The target was holo-[acyl-carrier-protein] synthase from Alphaproteobacteria, the enzyme that attaches the phosphopantetheine arm to acyl carrier protein. The site was a largely hydrophobic patch of strand, helix and loop residues, and the binder was a 117-residue nanobody. Every structure and outcome described here was predicted, and none was measured.

Target sequence: MILGIGTDIVNIDRIGKIYNKFPHRFAHRILSTQEEVIYGQFQNNEQKIRYLAKRFAAKEAFVKALGIGMGDISFRDISILNDARGKPYIKFAKTIEFNMELSISDEHDYAVAFVVLWA

Starting nanobody: QVQLVESGGGLVQAGGSLRLSCAASGITFRLSSFAWYRQDPGKQRALVARINLFGITSYDDSVKGRFTISRDNAKNTVHLQMNSLKPEDTAVYYCNAKEHGDEEEYWGQGTQVTVSS

Backbone model:
Amino acid sequence: MILGIGTDIVNIDRIGKIYNKFPHRFAHRILSTQEEVIYGQFQNNEQKIRYLAKRFAAKEAFVKALGIGMGDISFRDISILNDARGKPYIKFAKTIEFNMELSISDEHDYAVAFVVLWA
Amino acid sequence: QVQLVESGGGLVQAGGSLRLSCAASGITFRLSSFAWYRQDPGKQRALVARINLFGITSYDDSVKGRFTISRDNAKNTVHLQMNSLKPEDTAVYYCNAKEHGDEEEYWGQGTQVTVSS
């Protein structure tokens, strides 16, 4: 039984403009501590911007799937990580008793994420 | 039949605490969202706090930092911990429930909270 669904699409150039204006502040606000470690290993600004865009889209999609909006959830409490095969998954500070699935796709101009919560 | 039974209300001095409980039956508890509402005489019920099936909470601004909603899926109960109570918190408090995918809301009978100066 599907209990929640969320999607978000992000313009990568818009993320790039925010990154160029506030490169450290923006990343710190949206990334968890675990994600900041991974992020800090990128040498290329385009890699950083695309990482941020995908995490922003995934976290927005996740919050939408939860159905209460952003007010009580910090993006820093959400980690979007990859398994050994590169498949993205969600790690969230609160225990969710239900199943979660995440898909992320990106193209030249956009990143999109889908989240499904089900029982 | 869905039943919501509130308890834990009563008389308390300002600055004190109360813990309201809502026992739910006839509902699929772990797939339901719950809320506490309050009603002043002659007024409509107003939202105080809510908790969804994922355990995500939200609060009216007037109670943030003083009240905590929680759920116990093992016991089919919802709680409202009310701290730093003020005379303005005096009202009848109602438990509200809604199952996932259902438009119907269910209400308890209410429990009186009275905060004296």

Residues are numbered sequentially along each chain, without an antibody numbering scheme. The site included target M1, L3, F92 and L117 in strands, L66 in a helix, and I68, D72, I73 and K94 through F98 in loops. The starting nanobody met it mainly through CDR1 and CDR2, with support from CDR3 H100 and framework N73. Each mutant was built from and compared with the parent sequence, meaning the best design up to that point.

Swapping in N52F was predicted to leave the nanobody a weaker binder. In CDR2, N52 had hydrogen-bonded to the backbone of target L66, and the mutant had no reliable pose. Phenylalanine cannot make that bond, and its ring may have been too large for the space.

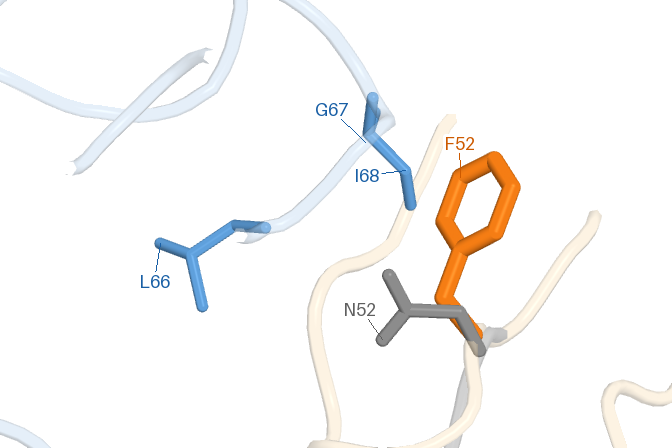
N52F overlaid on the parent pose near target L66, G67 and I68, with the old side chain gray, the new one orange and target residues blue. The close-ups each come from a single predicted structure, whose polar contacts are dashed; the text follows the consensus of the predictions, so the two can differ.

The modelled interface for R30I, F54Y and I56V together was worse than that of the parent sequence. CDR1 R30 had rested on target F98, while CDR2 F54 and I56 covered a hydrophobic stretch that included target L3, L66, I68 and I73. The mutant could not be placed with confidence, so the effects of two shortened side chains and an added hydroxyl could not be separated.

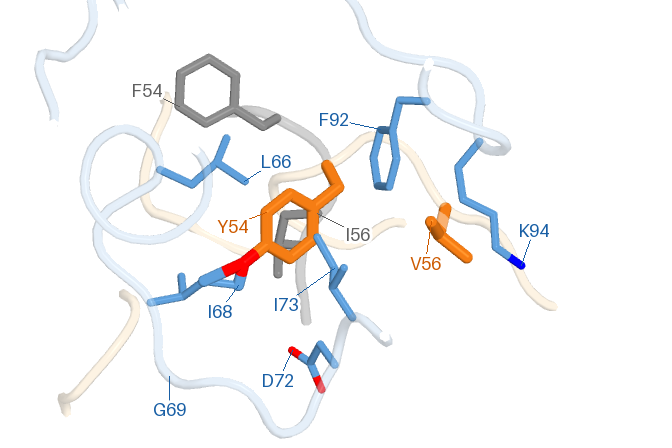
F54Y and I56V near target L66, I68, I73 and F92.

The CDR1 pair T28K and L31F was computed to be favorable for binding, and both were carried forward. Position 28 made no lasting contact with either side chain. F31 kept the leucine's contacts with target M1, L3 and F98 and also reached A119, suggesting that the broader ring covered this nonpolar surface more fully. Elsewhere, nanobody K64 gained a salt bridge to target D72.

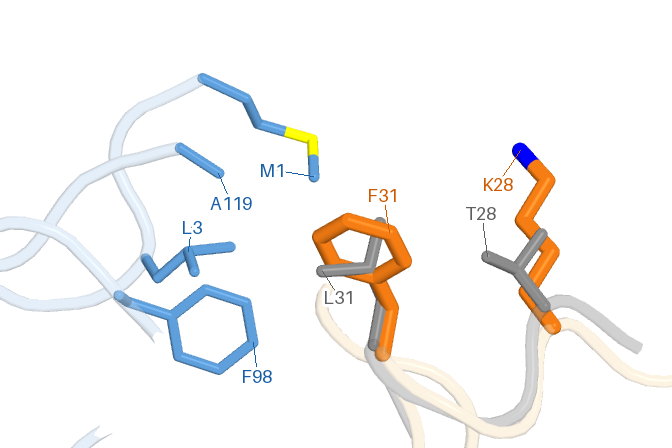
L31F and T28K with target M1, L3, F98 and A119.

Predicted affinity after N52I, I56W and S58V, all in CDR2, stood far below that of the parent sequence. N52 had bonded to the target L66 backbone, I56 had nestled among L66, I68, I73 and F92, and S58 had only grazed D72. No convincing pose emerged. Tryptophan may have overfilled the isoleucine's place, though the loss of two polar side chains could also have mattered.

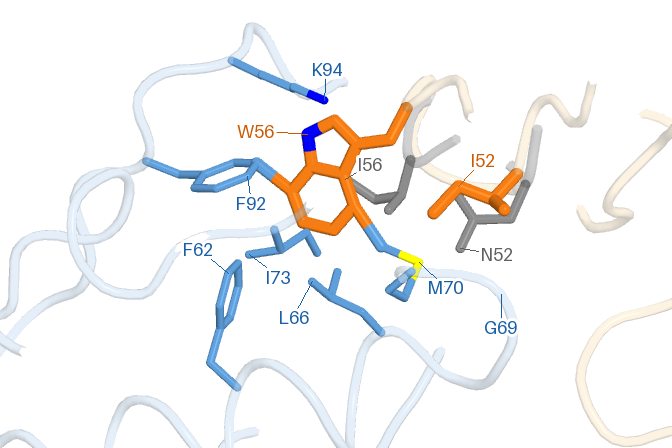
I56W and N52I near target F62, L66, I73 and F92.

The predicted effect of I56V, T57D and G101R on binding was favorable, and all three entered the parent sequence. In CDR2, T57 had only brushed target D72 and K94, whereas the negatively charged D57 formed a salt bridge with K94. In CDR3, R101 bonded to the target I2 backbone, where glycine had made no steady contact, and H100 bonded to the L3 backbone.

These polar gains apparently outweighed several losses. The shorter V56 no longer reached target I73 or F92, nanobody F54 lost target I96, and the bridge from K64 disappeared.

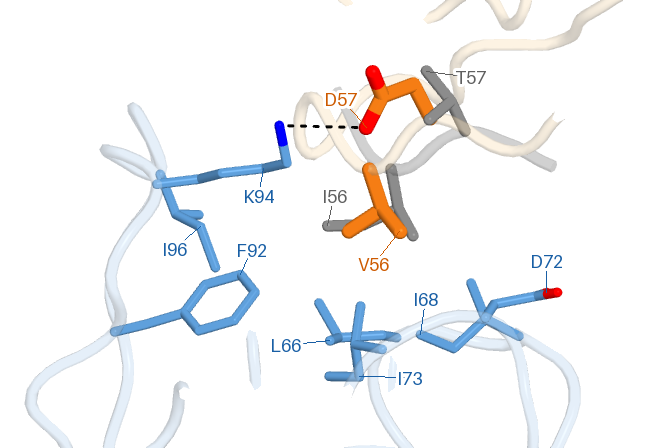
I56V and T57D with target I68, D72, I73, F92 and K94.

With R30Y, V56W and H100I, interaction with the target was expected to be strongly disfavored. Nanobody R30 and H100 had hydrogen-bonded to the backbones of target E97 and L3, respectively, and V56 had lain against L66 and I68. The mutant had no dependable pose. It replaced two bonding side chains and again put tryptophan at 56, leaving several plausible causes.

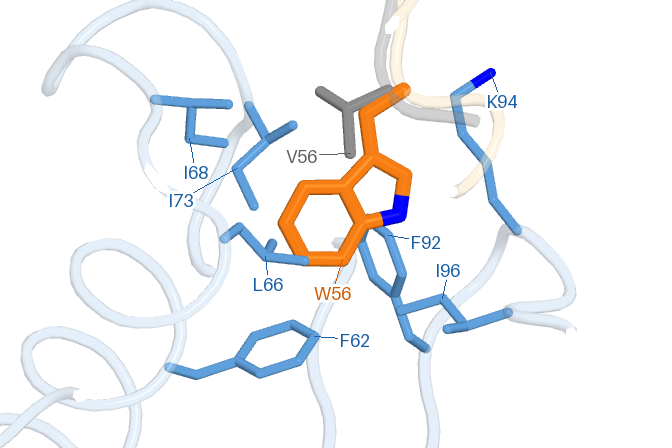
V56W overlaid on the parent pose near target L66, I68, I73 and F92.

Introducing F54Y, G55V and V56L was predicted to make the nanobody a much weaker binder. These CDR2 neighbors had spanned the patch, with F54 on target L3, L66, F98 and L117, G55 just touching K94, and V56 on L66 and I68. Their new placement was uncertain. A branched valine in place of flexible glycine might have distorted the loop that positions both flanking side chains.

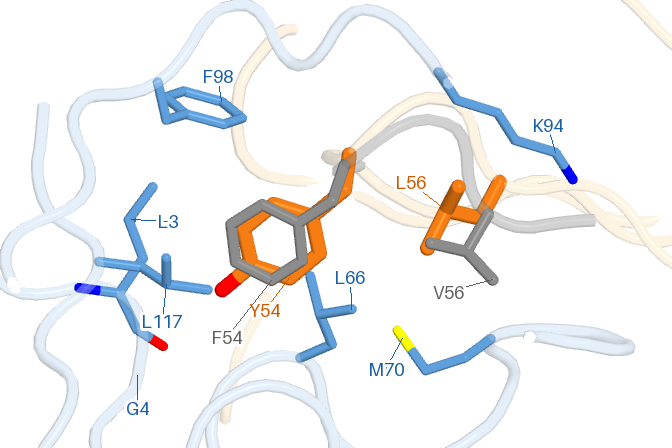
F54Y and V56L near target L3, L66, F98 and L117.

The computed interface for N52T, F54R and G55K was far worse than that of the parent sequence, and no trustworthy pose was found. F54R put a charge where a ring had sat among hydrophobic target residues, which is usually costly. G55K added another positive charge near target K94, and N52T replaced the side chain bonded to the L66 backbone.

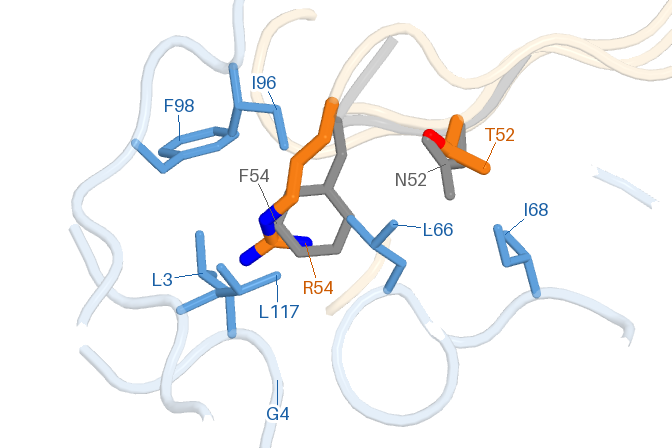
F54R and N52T overlaid on the parent pose near target L3, L66, F98 and L117.

V56I on its own was predicted to be favorable for binding and was kept. Valine had touched only target L66 and I68, and the restored isoleucine, one carbon larger, also reached I73 and F92. This suggested that the earlier gain had come from T57D, G101R or both, in spite of I56V. A successful combination can hide a costly mutation.

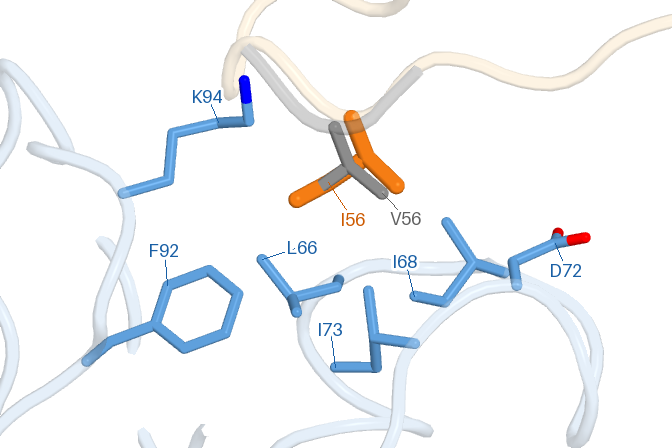
V56I among target L66, I68, I73 and F92.

Modelled affinity after R30Y alone stood far below that of the parent sequence. R30 had lain against target F98 while bonding to the E97 backbone, and the tyrosine mutant gave no credible pose. A rigid, neutral ring probably could not imitate a flexible chain with a positive tip beside an acidic residue. This mutation might also have been enough to account for the result of the earlier mutant containing it.

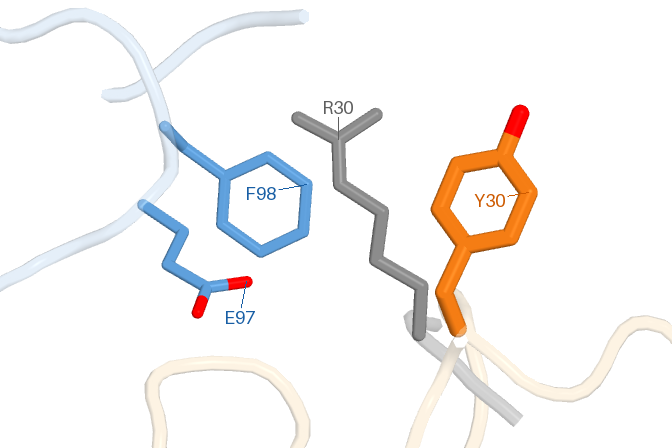
R30Y beside target E97 and F98.

The computed effect of F54I, I56T and S58A on binding was strongly unfavorable. F54 had touched target L3, L66, I96, F98 and L117, I56 had occupied the adjoining hydrophobic area, and S58 had been marginal. With no secure pose to inspect, a likely reading was that both main CDR2 side chains had become too small, and position 56 too polar.

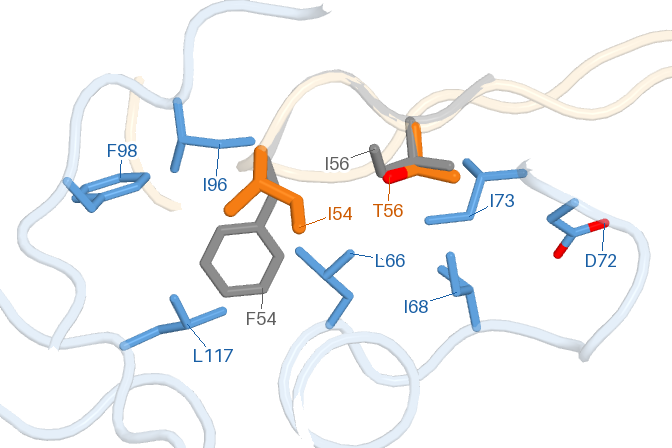
F54I and I56T overlaid on the parent pose near target L66, I73, F98 and L117.

Under R30K, interaction with the target was predicted to be essentially unaffected, and the parent sequence was retained. Lysine still lay against target F98, although it lacked the arginine's bond to the E97 backbone. A long, positively charged side chain seemed to matter more here than that particular bond.

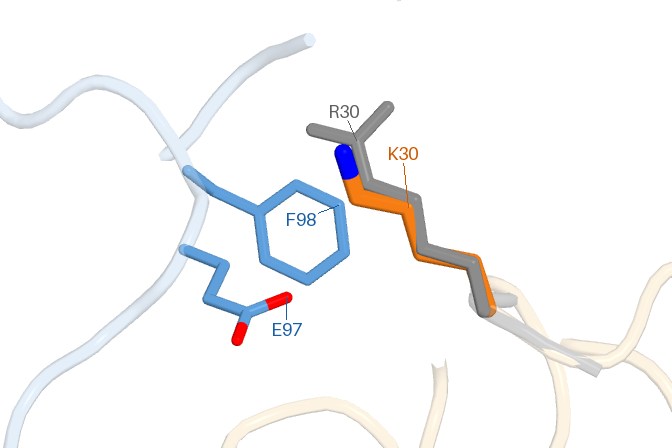
R30K beside target E97 and F98.

Swapping in F31Y, F54Y and H100M was expected to leave a weaker binder. Y31 lost target A119, Y54 lost I96, and M100 still touched L3 but no longer bonded to its backbone. Nanobody N52 also lost its bond to target L66, and L53 its contact with L3. The tyrosine hydroxyls may have suited these nonpolar surroundings poorly, but no single mutation could be blamed.

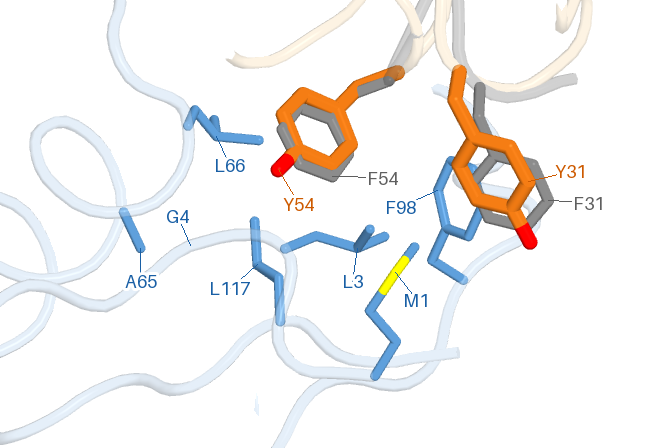
F54Y and F31Y with target M1, L3, L66, F98 and L117.

The predicted interface for R30K, N52T and G55N was better than that of the parent sequence, and all three were adopted. K30 kept the arginine's bond to the target E97 backbone and lay against E97 as well as F98. N55 bonded to the target T95 backbone, replacing the glycine's backbone bond to K94. T52 gave up the bond to target L66 and only skimmed I68, while nanobody I56 lost L66.

The bond from N52 was therefore dispensable in this setting. Because R30K had been neutral alone, the CDR2 mutations may have contributed, although neither was isolated.

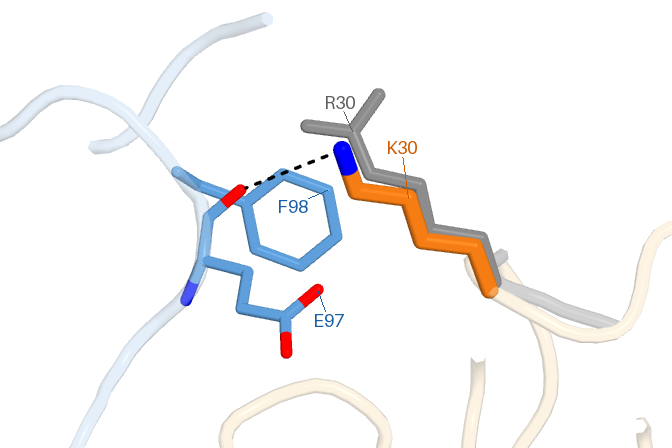
R30K, one of this mutant's three mutations, beside target E97 and F98.

The reversions K30R and D57T were computed to be unfavorable for binding. R30 kept the backbone bond to target E97 and the contact with F98, but no longer packed against E97. T57 offered target K94 a hydrogen bond in place of a salt bridge, and nanobody I56 regained target L66. Since arginine and lysine had earlier performed alike at 30, the lost charge pair was the likelier cause.

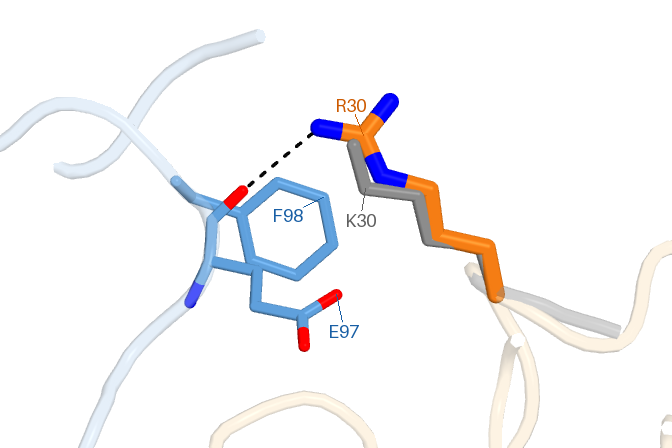
K30R beside target E97 and F98.

Expected affinity after F31Q, L53T and N55Y stood far below that of the parent sequence, and the pose was unresolved. Nanobody F31 and L53 had both leaned on target F98, with F31 also covering M1, L3 and A119. Smaller, polar replacements probably weakened that cluster, while a bulky tyrosine took the place of the asparagine bonded to target T95.

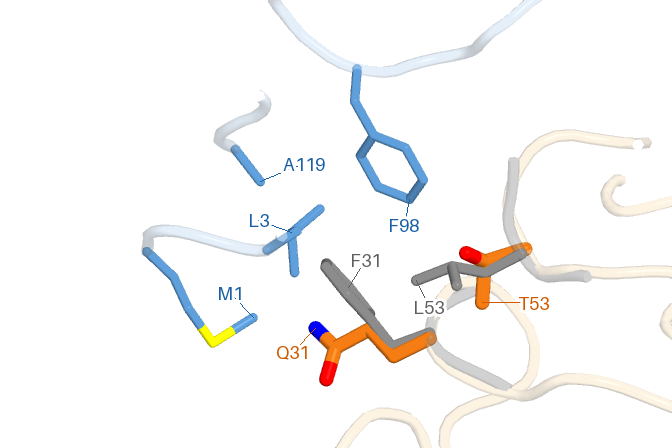
F31Q and L53T overlaid on the parent pose near target M1, L3, F98 and A119.

The modelled effect of F31N, F54V and I56T on binding was strongly unfavorable. Between them, the original side chains had covered the patch from target M1 and A119 across to I68, I73 and F92. All three shrank and two became polar, which plausibly left too little hydrophobic contact to define a pose.

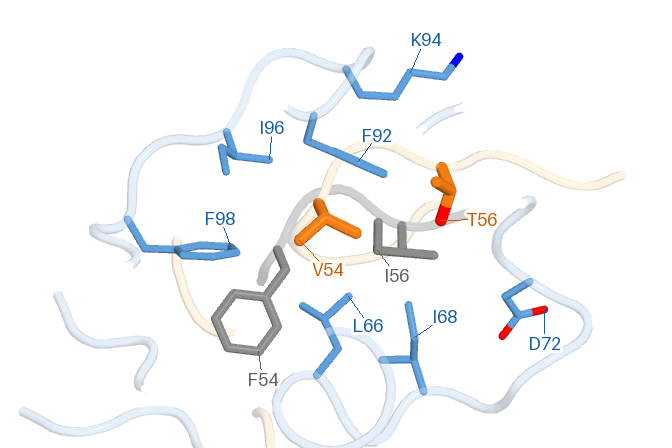
F54V and I56T near target L66, I68, F92, I96 and F98.

The best design overall was the one that emerged from R30K, N52T and G55N. It differed from the start by T28K, R30K, L31F, N52T, G55N, T57D and G101R, and was predicted to bind far better, with a confidently modelled interface.

Final nanobody: QVQLVESGGGLVQAGGSLRLSCAASGIKFKFSSFAWYRQDPGKQRALVARITLFNIDSYDDSVKGRFTISRDNAKNTVHLQMNSLKPEDTAVYYCNAKEHRDEEEYWGQGTQVTVSS

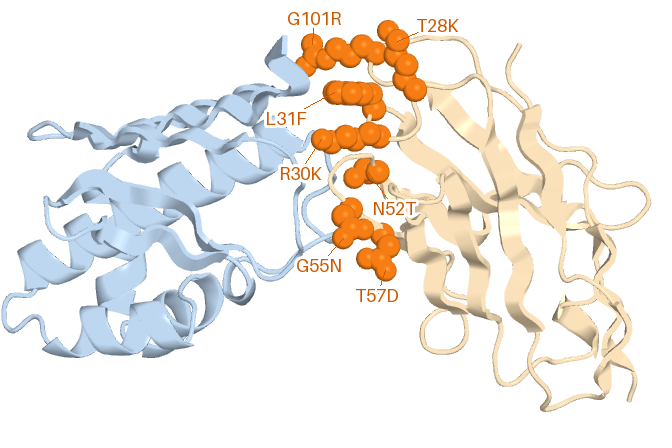
The whole final complex, with the target pale blue, the nanobody pale orange and side chains that differ from the start as orange spheres.

For this target, the predictions favored a hydrophobic center: nanobody F31 over target M1, L3, F98 and A119, L53 beside F98, F54 against L3, L66, I96, F98 and L117, and I56 against I68, I73 and F92. Around it they favored lysine or arginine at 30 near target E97, and aspartate at 57 opposite target K94. The best design also hydrogen-bonded through N55 to the target T95 backbone, through N73 to E97, and through H100 and R101 to the L3 backbone, although these bonds were not tested individually.

Single mutations argued against tyrosine at 30, phenylalanine at 52 and valine in place of isoleucine at 56. Combined mutations suggested, less directly, avoiding tryptophan at 56, any departure from phenylalanine at 54, and small or polar side chains at 31 and 56.